Mutating a nanobody against a plant disease resistance protein

The target is a disease resistance protein from Lamiales, possibly just one domain of it: MNLLGRLQKLPEIDHFPPNIKVLTLSVSQLDEDPMPVLGQLQNLTVLRLLANSYLGEKIVCPPGTFEGLEVLKLWMLKDLKNWELEEGAMKKLKELNIRCCSKLENIPNRLLEQGTFKDLTLTNMPEKFKQTVEMNNPRKVSITVKDYKFTPLPWEQADGTQNGTA

The starting binder is a nanobody, numbered sequentially rather than by an antibody scheme: QVQLVESGGGLVQAGGSLRLSCAASGYTSNINGMGWFRQAPGKEREGVAAMYILFGIILYADSVKGRFTISRDKGKNTVYLQMDSLKPEDTATYYCAAETERLYGPDILHWGQGTQVTVSS

Structure prediction before any mutation:
């Protein structure tokens, strides 16, 4: 299921297809943390929060949420600084892909300690973020860095605010 | 698999223009972005312009802003790079790239064979 376009807020949990396995949000421009709602999707295996899907600074995964989630992709969440996992959240997460989240400070340490978590891919992330993750990686989770030399201009071009400036 | 076919390279005088094209074929339904990279001899490959179709995002390297324009052909998986006001420092092999989404594992970047652009002074 791909939700493309602006939303005021997520639908209530019972308005989602009950057996949804793959969800992508892009340009949703949500002001409220989507994770408490999305984390109740029992069969959700792959979640992608792409460009402008969430505009806030913090996400919190409540206890035991994302029970079956195996893959998380975070891309161009321009203002995201903090991500918290409460007890038992994302206990089956295997892969995390983070791209162009320039303000994100770290990932939850419990994720790096979690035996199911195998692969972290970082693309165009700040050097300080990469260093922080490496310092906190005692289990030697496989970290792949894939940087592209063209760095997007600051968020203004990505959200269309450049009308009349080019 | 995705195949990328580039065309439009050549020799041009400084201040001139070229238009590159790149057609994608094969399994194209999971392409989330297409773009152009370039590599001059002895230098690293660098991004030039990219278009992320589903997100309406267009990106340019600072060195080409205002001179180069990426666009696409609606109904076809073809992207173009219009290169205006060309300078000798734009001389490079230009590669088309397509980024395909996967459910598991990192997204895959596919490359064309490259086309030479030479700008004489």
């Amino acid at each position: 299921m791909n939700l493309l376009g602006r939303l005021q807020k997520l639908p209530e949990i019972d308005h989602f297809p009950p057996n949804i396995k793959v969800l992508t949000l892009s340009v949703s421009q949500l002001d409220e943390d989507p994770m408490p709602v999305l984390g109740q999707l029992q069969n959700l295996t792959v979640l992608r929060l792409l460009a402008n899907s969430y505009l806030g600074e913090k996400i919190v995964c409540p206890p035991g949420t994302f029970e079956g989630l195996e893959v998380l992709k975070l891309w161009m969440l321009k203002d995201l600084k903090n991500w918290e996992l409460e007890e038992g959240a994302m206990k089956k997460l295997k892969e995390l892909n983070i791209r162009c989240c320039s303000k994100l400070e770290n990932i939850p340490n419990r994720l790096l300690e979690q035996g199911t978590f195998k692969d972290l891919t970082l693309t165009n992330m700040p050097e300080k973020f990469k260093q922080t993750v490496e310092m906190n990686n005692p289990r030697k989770v496989s970290i792949t860095v894939k940087d592209y030399k063209f760095t997007p201009l600051p968020w203004e071009q990505a959200d269309g605010t450049q009308n009349g400036t080019a | 698999q995705v195949q990328l076919v580039e065309s439009g390279g050549g020799l041009v005088q400084a201040g001139g223009s070229l238009r590159l094209s790149c057609a994608a074929s094969g399994y194209t339904s999971n392409i989330n972005g297409m773009g152009w990279f370039r590599q001059a001899p002895g230098k690293e490959r660098e991004g030039v312009a990219a278009m992320y179709i589903l997100f309406g995002i267009i990106l340019y390297a600072d060195s080409v802003k205002g001179r180069f324009t990426i666009s696409r052909d609606k109904g076809k998986n073809t992207v173009y790079l219009q290169m205006d006001s060309l300078k000798p420092e734009d001389t490079a092999t230009y590669y088309c790239a397509a980024e395909t989404e996967r459910l598991y594992g990192p997204d895959i970047l596919h490359w064309g064979q490259g086309t030479q652009v030479t700008v004489s002074s």

The site spans a set of target strands carrying Arg48, Lys73, Trp75 and Arg99, and a loop containing Tyr148 and Phe150. The binder's CDR3 loop meets the charged residues, while its CDR2 loop and framework lie against mostly nonpolar ones. All structures and binding outcomes here come from computation, not measurement. Each trial mutates the baseline, the best design so far.

The first trial changes phenylalanine 55 to leucine in CDR2. Predicted affinity is about the same. Leucine loses the ring's contact with target Ser26 but still rests on Leu50 and Trp75, so a smaller nonpolar side chain appears sufficient. The baseline keeps Phe55.

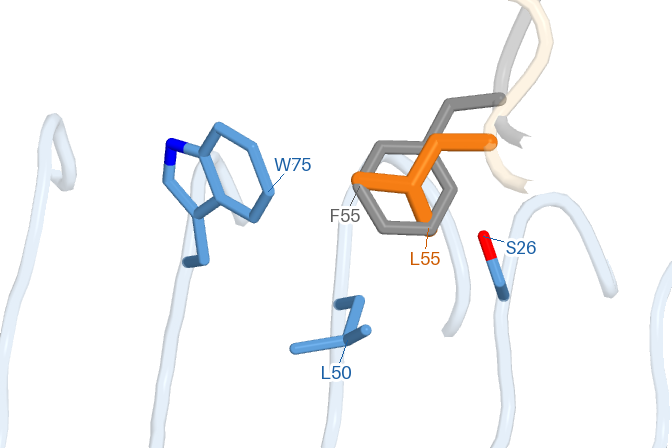
Phenylalanine 55 to leucine beside target Ser26, Leu50 and Trp75, with the old side chain gray, the new one orange and the target blue. In every panel, a dashed line is a polar contact in that particular model; only those that persist from model to model count as bonds in the text.

Trial 2 changes leucine 54 to glutamate in CDR2 and threonine 100 to glutamate in CDR3. The pair is predicted to improve binding. Position 54 only grazes the target and position 100 has no stable contact, before or after, so local contacts do not explain the gain. Elsewhere, binder Tyr60 and Asp62 gain hydrogen bonds to target Thr151, while binder Glu44 loses its salt bridge to Lys149. Both mutations enter the baseline.

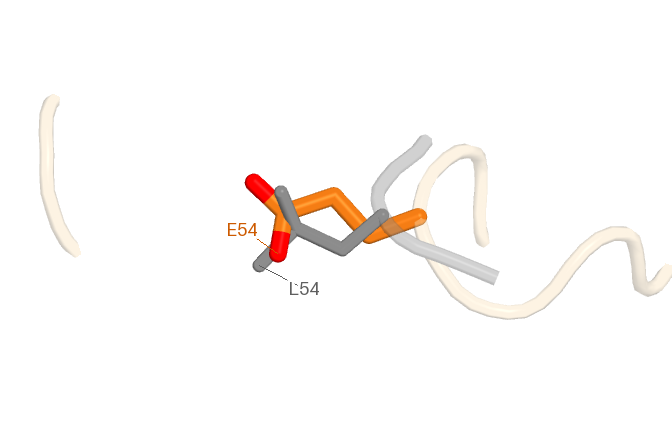
Leucine 54 to glutamate, with no target residue near enough to draw.

Trial 3 combines glutamate 54 to arginine with phenylalanine 55 to leucine. Together they are predicted to be harmless, but no better. Arg54 only brushes target Asn2 and Leu4, and Leu55 holds Trp75 but not Leu50. The binder's Glu44 salt bridge returns, and its Ile57 meets target Trp155. Charge at position 54 seems to matter little, and the baseline stands.

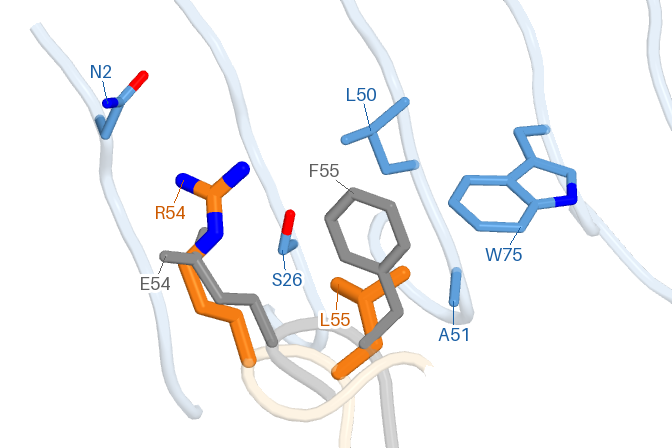
Glutamate 54 to arginine and phenylalanine 55 to leucine, near target Asn2, Ser26, Leu50, Ala51 and Trp75.

Trial 4 changes glutamate 99 to tyrosine and aspartate 107 to tryptophan, both in CDR3. This is expected to hurt, and the variant has no reliable docked position. In the baseline, binder Glu99 pairs with target Arg99 and binder Asp107 with target Lys73. Bulky neutral rings cannot make those salt bridges, a likely cause, though the two effects cannot be separated.

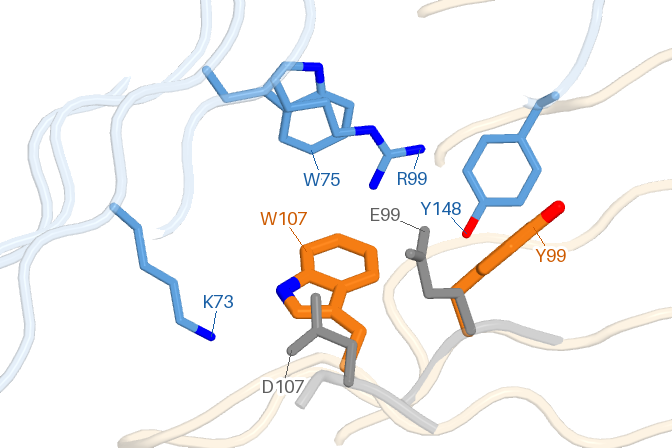
Glutamate 99 to tyrosine and aspartate 107 to tryptophan, overlaid on the earlier pose near target Lys73, Trp75, Arg99 and Tyr148.

Trial 5 pairs glycine 33 to phenylalanine in CDR1 with phenylalanine 55 to leucine. Predicted affinity is much higher. Glycine made no lasting contact, whereas Phe33 lies against target Tyr148. The binder shifts, and Leu55 meets Leu50, Ala51 and Met76 instead of Leu50 and Trp75. Binder Glu44 and Gly47 engage target Lys149, while the hydrogen bonds gained in trial 2 are lost. Leu55 changed little before, which points to the new ring, but Phe33 is never tried alone. Both are carried forward.

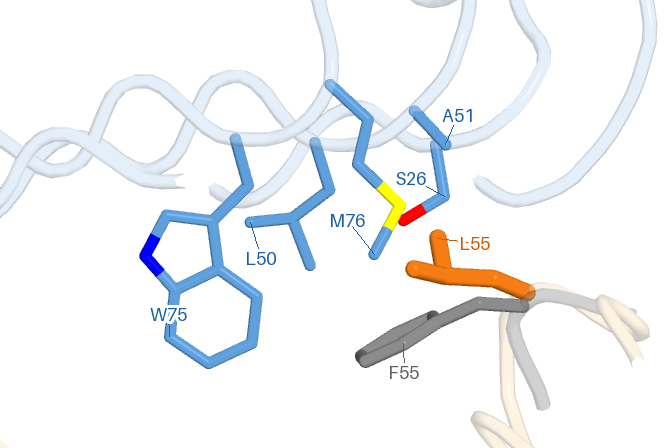
Phenylalanine 55 to leucine among target Ser26, Leu50, Ala51, Trp75 and Met76.

Trial 6 changes arginine 102 to tryptophan and leucine 109 to arginine in CDR3. The pair is predicted to impair binding severely, leaving no dependable model of the complex. Arg102 had a backbone hydrogen bond to target Lys73, and Leu109 sat against Tyr148. Tryptophan may crowd the loop, or the charge at 109 may spoil a nonpolar contact. Neither is kept.

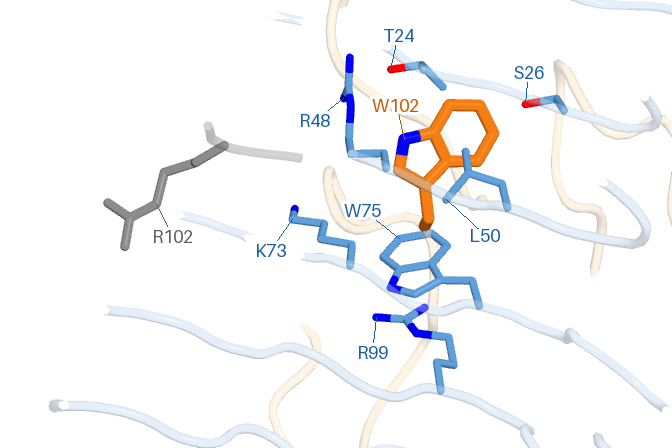
Arginine 102 to tryptophan, overlaid on the earlier pose near target Arg48, Lys73, Trp75 and Arg99.

Trial 7 changes proline 106 to glycine in CDR3, with essentially no effect on predicted affinity. Proline just skims target Lys146, and glycine just skims Glu95. The loop apparently does not need proline's rigidity, and the baseline is unchanged.

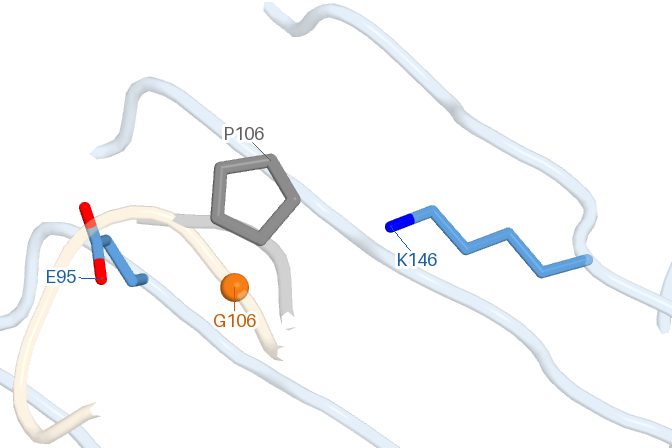
Proline 106 to glycine near target Glu95 and Lys146.

In trial 8, leucine 59 to glutamine in CDR2 is predicted to be very harmful. Leucine rests on target Pro154 and Gln157 in a helix, while glutamine contacts Phe150 instead. Binder Tyr52 also loses target Met76, and binder Asp62 loses a backbone hydrogen bond to Thr151. A polar amide probably suits this largely nonpolar spot poorly, so Leu59 stays.

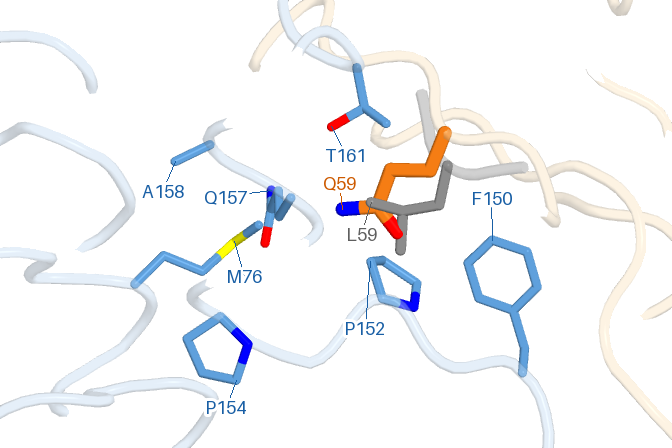
Leucine 59 to glutamine among target residues including Phe150, Pro152, Pro154 and Gln157.

Trial 9 changes isoleucine 58 to leucine in CDR2 and glutamate 101 to aspartate in CDR3. Predicted affinity is probably lower. Position 58 is marginal to the interface either way. Asp101 keeps the salt bridges to target Arg48 and Lys73 but no longer packs against Arg48, so the shorter side chain may cost something. The baseline holds.

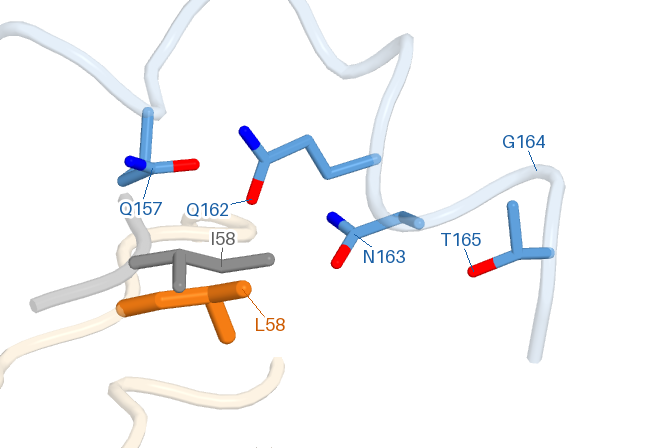
Isoleucine 58 to leucine near target Gln157, Gln162, Asn163, Gly164 and Thr165.

In trial 10, proline 106 to leucine is expected to help. Where proline hardly reached target Lys146, leucine settles against Thr121 and Thr144. Binder Glu101 trades packing on Arg48 for Trp75, and binder Asp62 stops packing against Thr151. Since glycine made no difference, the gain likely comes from covering the threonines with a nonpolar side chain rather than from removing proline. Leu106 joins the baseline.

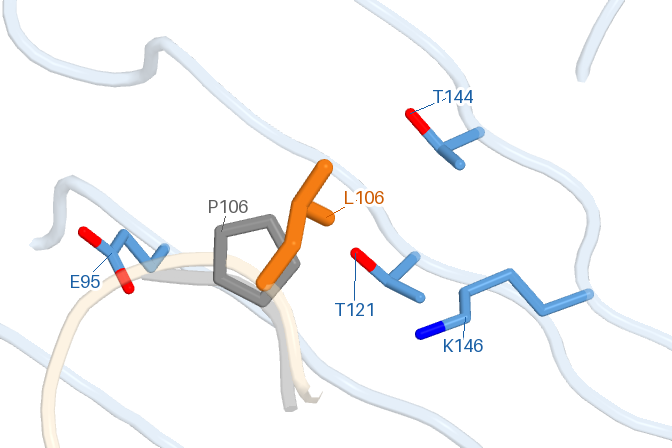
Proline 106 to leucine beside target Glu95, Thr121, Thr144 and Lys146.

Trial 11 changes isoleucine 58 to alanine and, in CDR3, tyrosine 104 to glutamate. Predicted affinity is far lower. Position 58 remains peripheral, but Tyr104 had covered target Val46, Glu70 and Val71 and hydrogen bonded to Glu70. Glutamate reaches Lys94 for a salt bridge, yet puts like charge beside Glu70. The binder moves, and its Phe37, Leu55 and Leu106 each lose a contact. Both mutations are dropped.

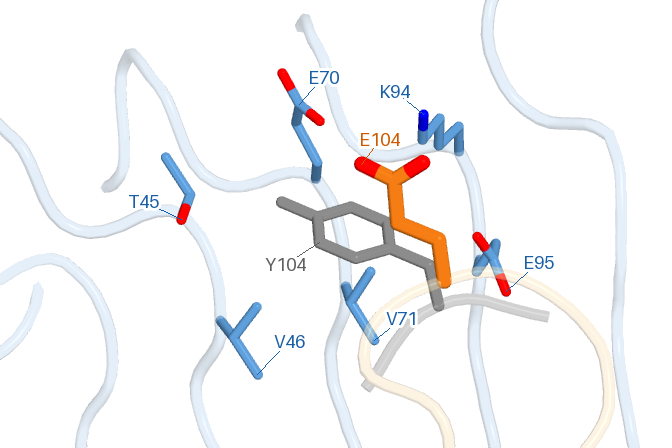
Tyrosine 104 to glutamate near target Val46, Glu70, Val71, Lys94 and Glu95.

Trial 12 pairs glycine 56 to serine in CDR2 with tyrosine 104 to glutamate. This too is expected to hurt badly. Position 56 has only glancing contacts, while Glu104 again pairs with target Lys94, now close to both Glu70 and Glu95. Two large losses sharing Glu104 suggest that one salt bridge cannot offset repulsion and lost ring packing, though the mutation is never isolated.

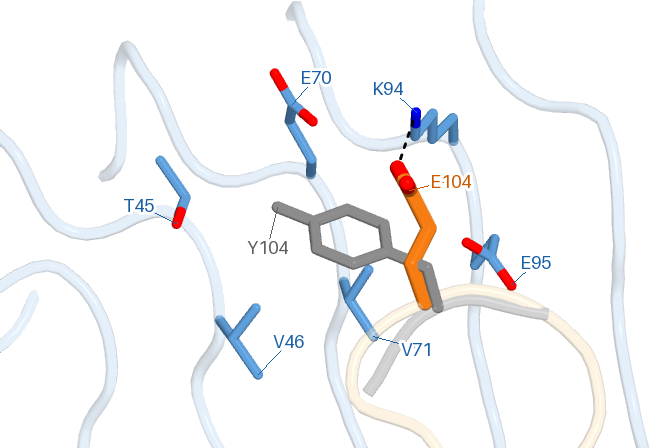
Tyrosine 104 to glutamate among target Thr45, Val46, Glu70, Val71, Lys94 and Glu95.

Trial 13 changes glutamate 99 to leucine and isoleucine 108 to threonine in CDR3. These are predicted to impair binding greatly, and no trustworthy pose emerges. Ile108 only grazed target Lys146, but binder Glu99 had a salt bridge to target Arg99 and a hydrogen bond to Tyr148. Leucine's side chain can make neither, so it is the likelier cause.

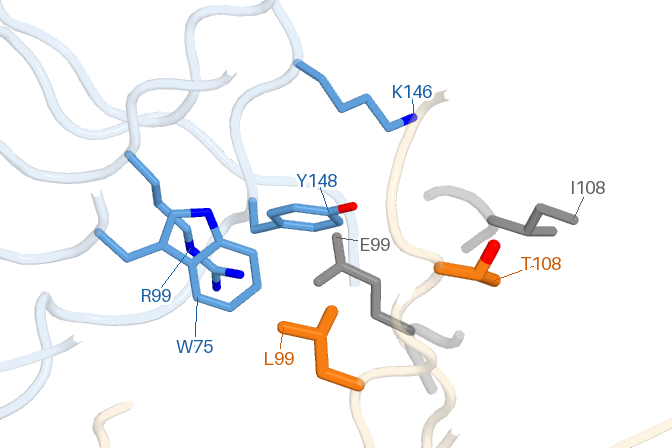
Glutamate 99 to leucine and isoleucine 108 to threonine, near target Trp75, Arg99, Lys146 and Tyr148.

Trial 14 changes glutamate 101 to leucine and aspartate 107 to glutamate. Predicted affinity falls sharply, with the binder's placement uncertain. Glu101 had bridged target Arg48 and Lys73, and Asp107 had bridged Lys73 and Arg99. One mutation removes a charge and the other lengthens its reach, and either could disrupt this network. The baseline keeps its original acids.

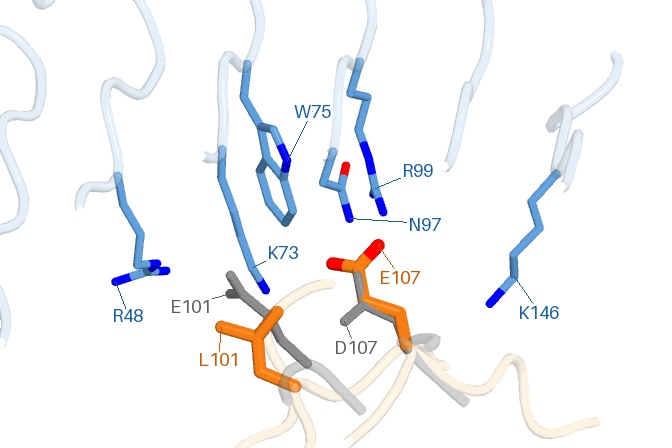
Glutamate 101 to leucine and aspartate 107 to glutamate, overlaid on the earlier pose near target Arg48, Lys73, Arg99 and Lys146.

In trial 15, leucine 103 to tryptophan in CDR3 is predicted to be very harmful. Both side chains touch target Val22, so the larger ring gains no new partner, and binder Asp107 loses its salt bridge to target Arg99. The bulk may disturb the loop. Leu103 stays.

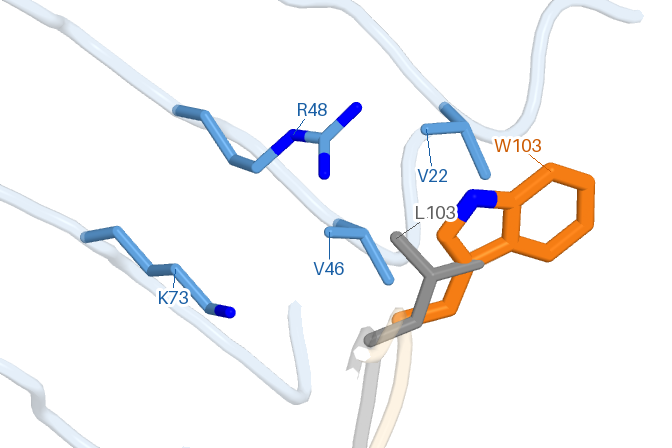
Leucine 103 to tryptophan near target Val22, Val46, Arg48 and Lys73.

Trial 16 combines phenylalanine 33 to leucine with tyrosine 52 to tryptophan in CDR2. The pair is expected to hurt greatly. Leu33 loses the contact with target Tyr148. Trp52 keeps Met76 and Arg99 and adds Trp75, but gives up tyrosine's hydrogen bond to Arg99. Binder Leu55 and Leu59 also lose contacts. Either mutation could be responsible, and neither is kept.

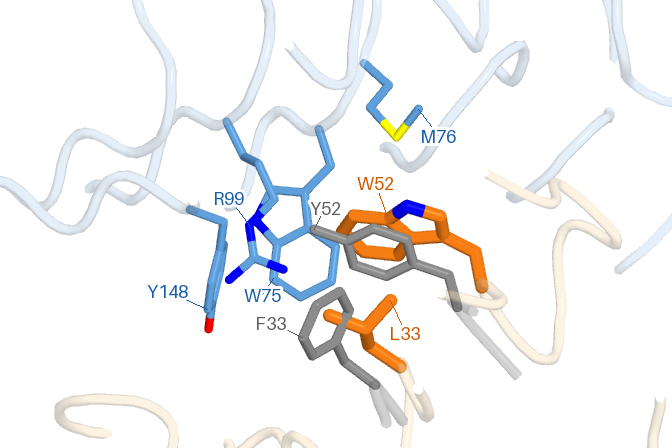
Phenylalanine 33 to leucine and tyrosine 52 to tryptophan, near target Trp75, Met76, Arg99 and Tyr148.

The best design is the one from trial 10, carrying Phe33, Glu54, Leu55, Glu100 and Leu106. Its predicted affinity is much higher than at the start, with moderate confidence in the modelled interface.

Its sequence is: QVQLVESGGGLVQAGGSLRLSCAASGYTSNINFMGWFRQAPGKEREGVAAMYIELGIILYADSVKGRFTISRDKGKNTVYLQMDSLKPEDTATYYCAAEEERLYGLDILHWGQGTQVTVSS

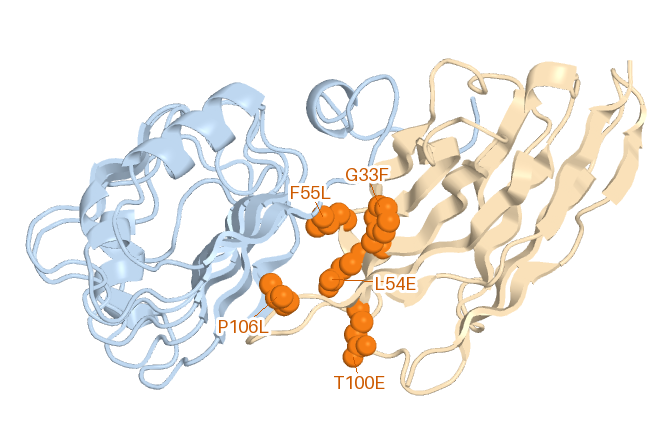
The whole final complex, with the target pale blue, the binder pale orange and the mutated side chains as orange spheres.

Against this target, the predictions favor acidic side chains at binder positions 99, 101 and 107, facing target Arg48, Lys73 and Arg99. They favor rings nearby: binder Phe33 on target Tyr148, binder Tyr52 hydrogen bonding to target Arg99, and binder Tyr104 over target Val46, Glu70 and Val71. Much of this evidence comes from paired mutations, so individual contributions are inferred.

Single mutations support leucine at binder position 59 by target Pro154, at 103 on Val22, and at 106 on Thr121 and Thr144. Positions 54 and 55 look more tolerant. The predictions argue against neutralizing the three acids, placing negative charge beside target Glu70, making position 59 polar, or fitting tryptophan into the CDR3 positions tried.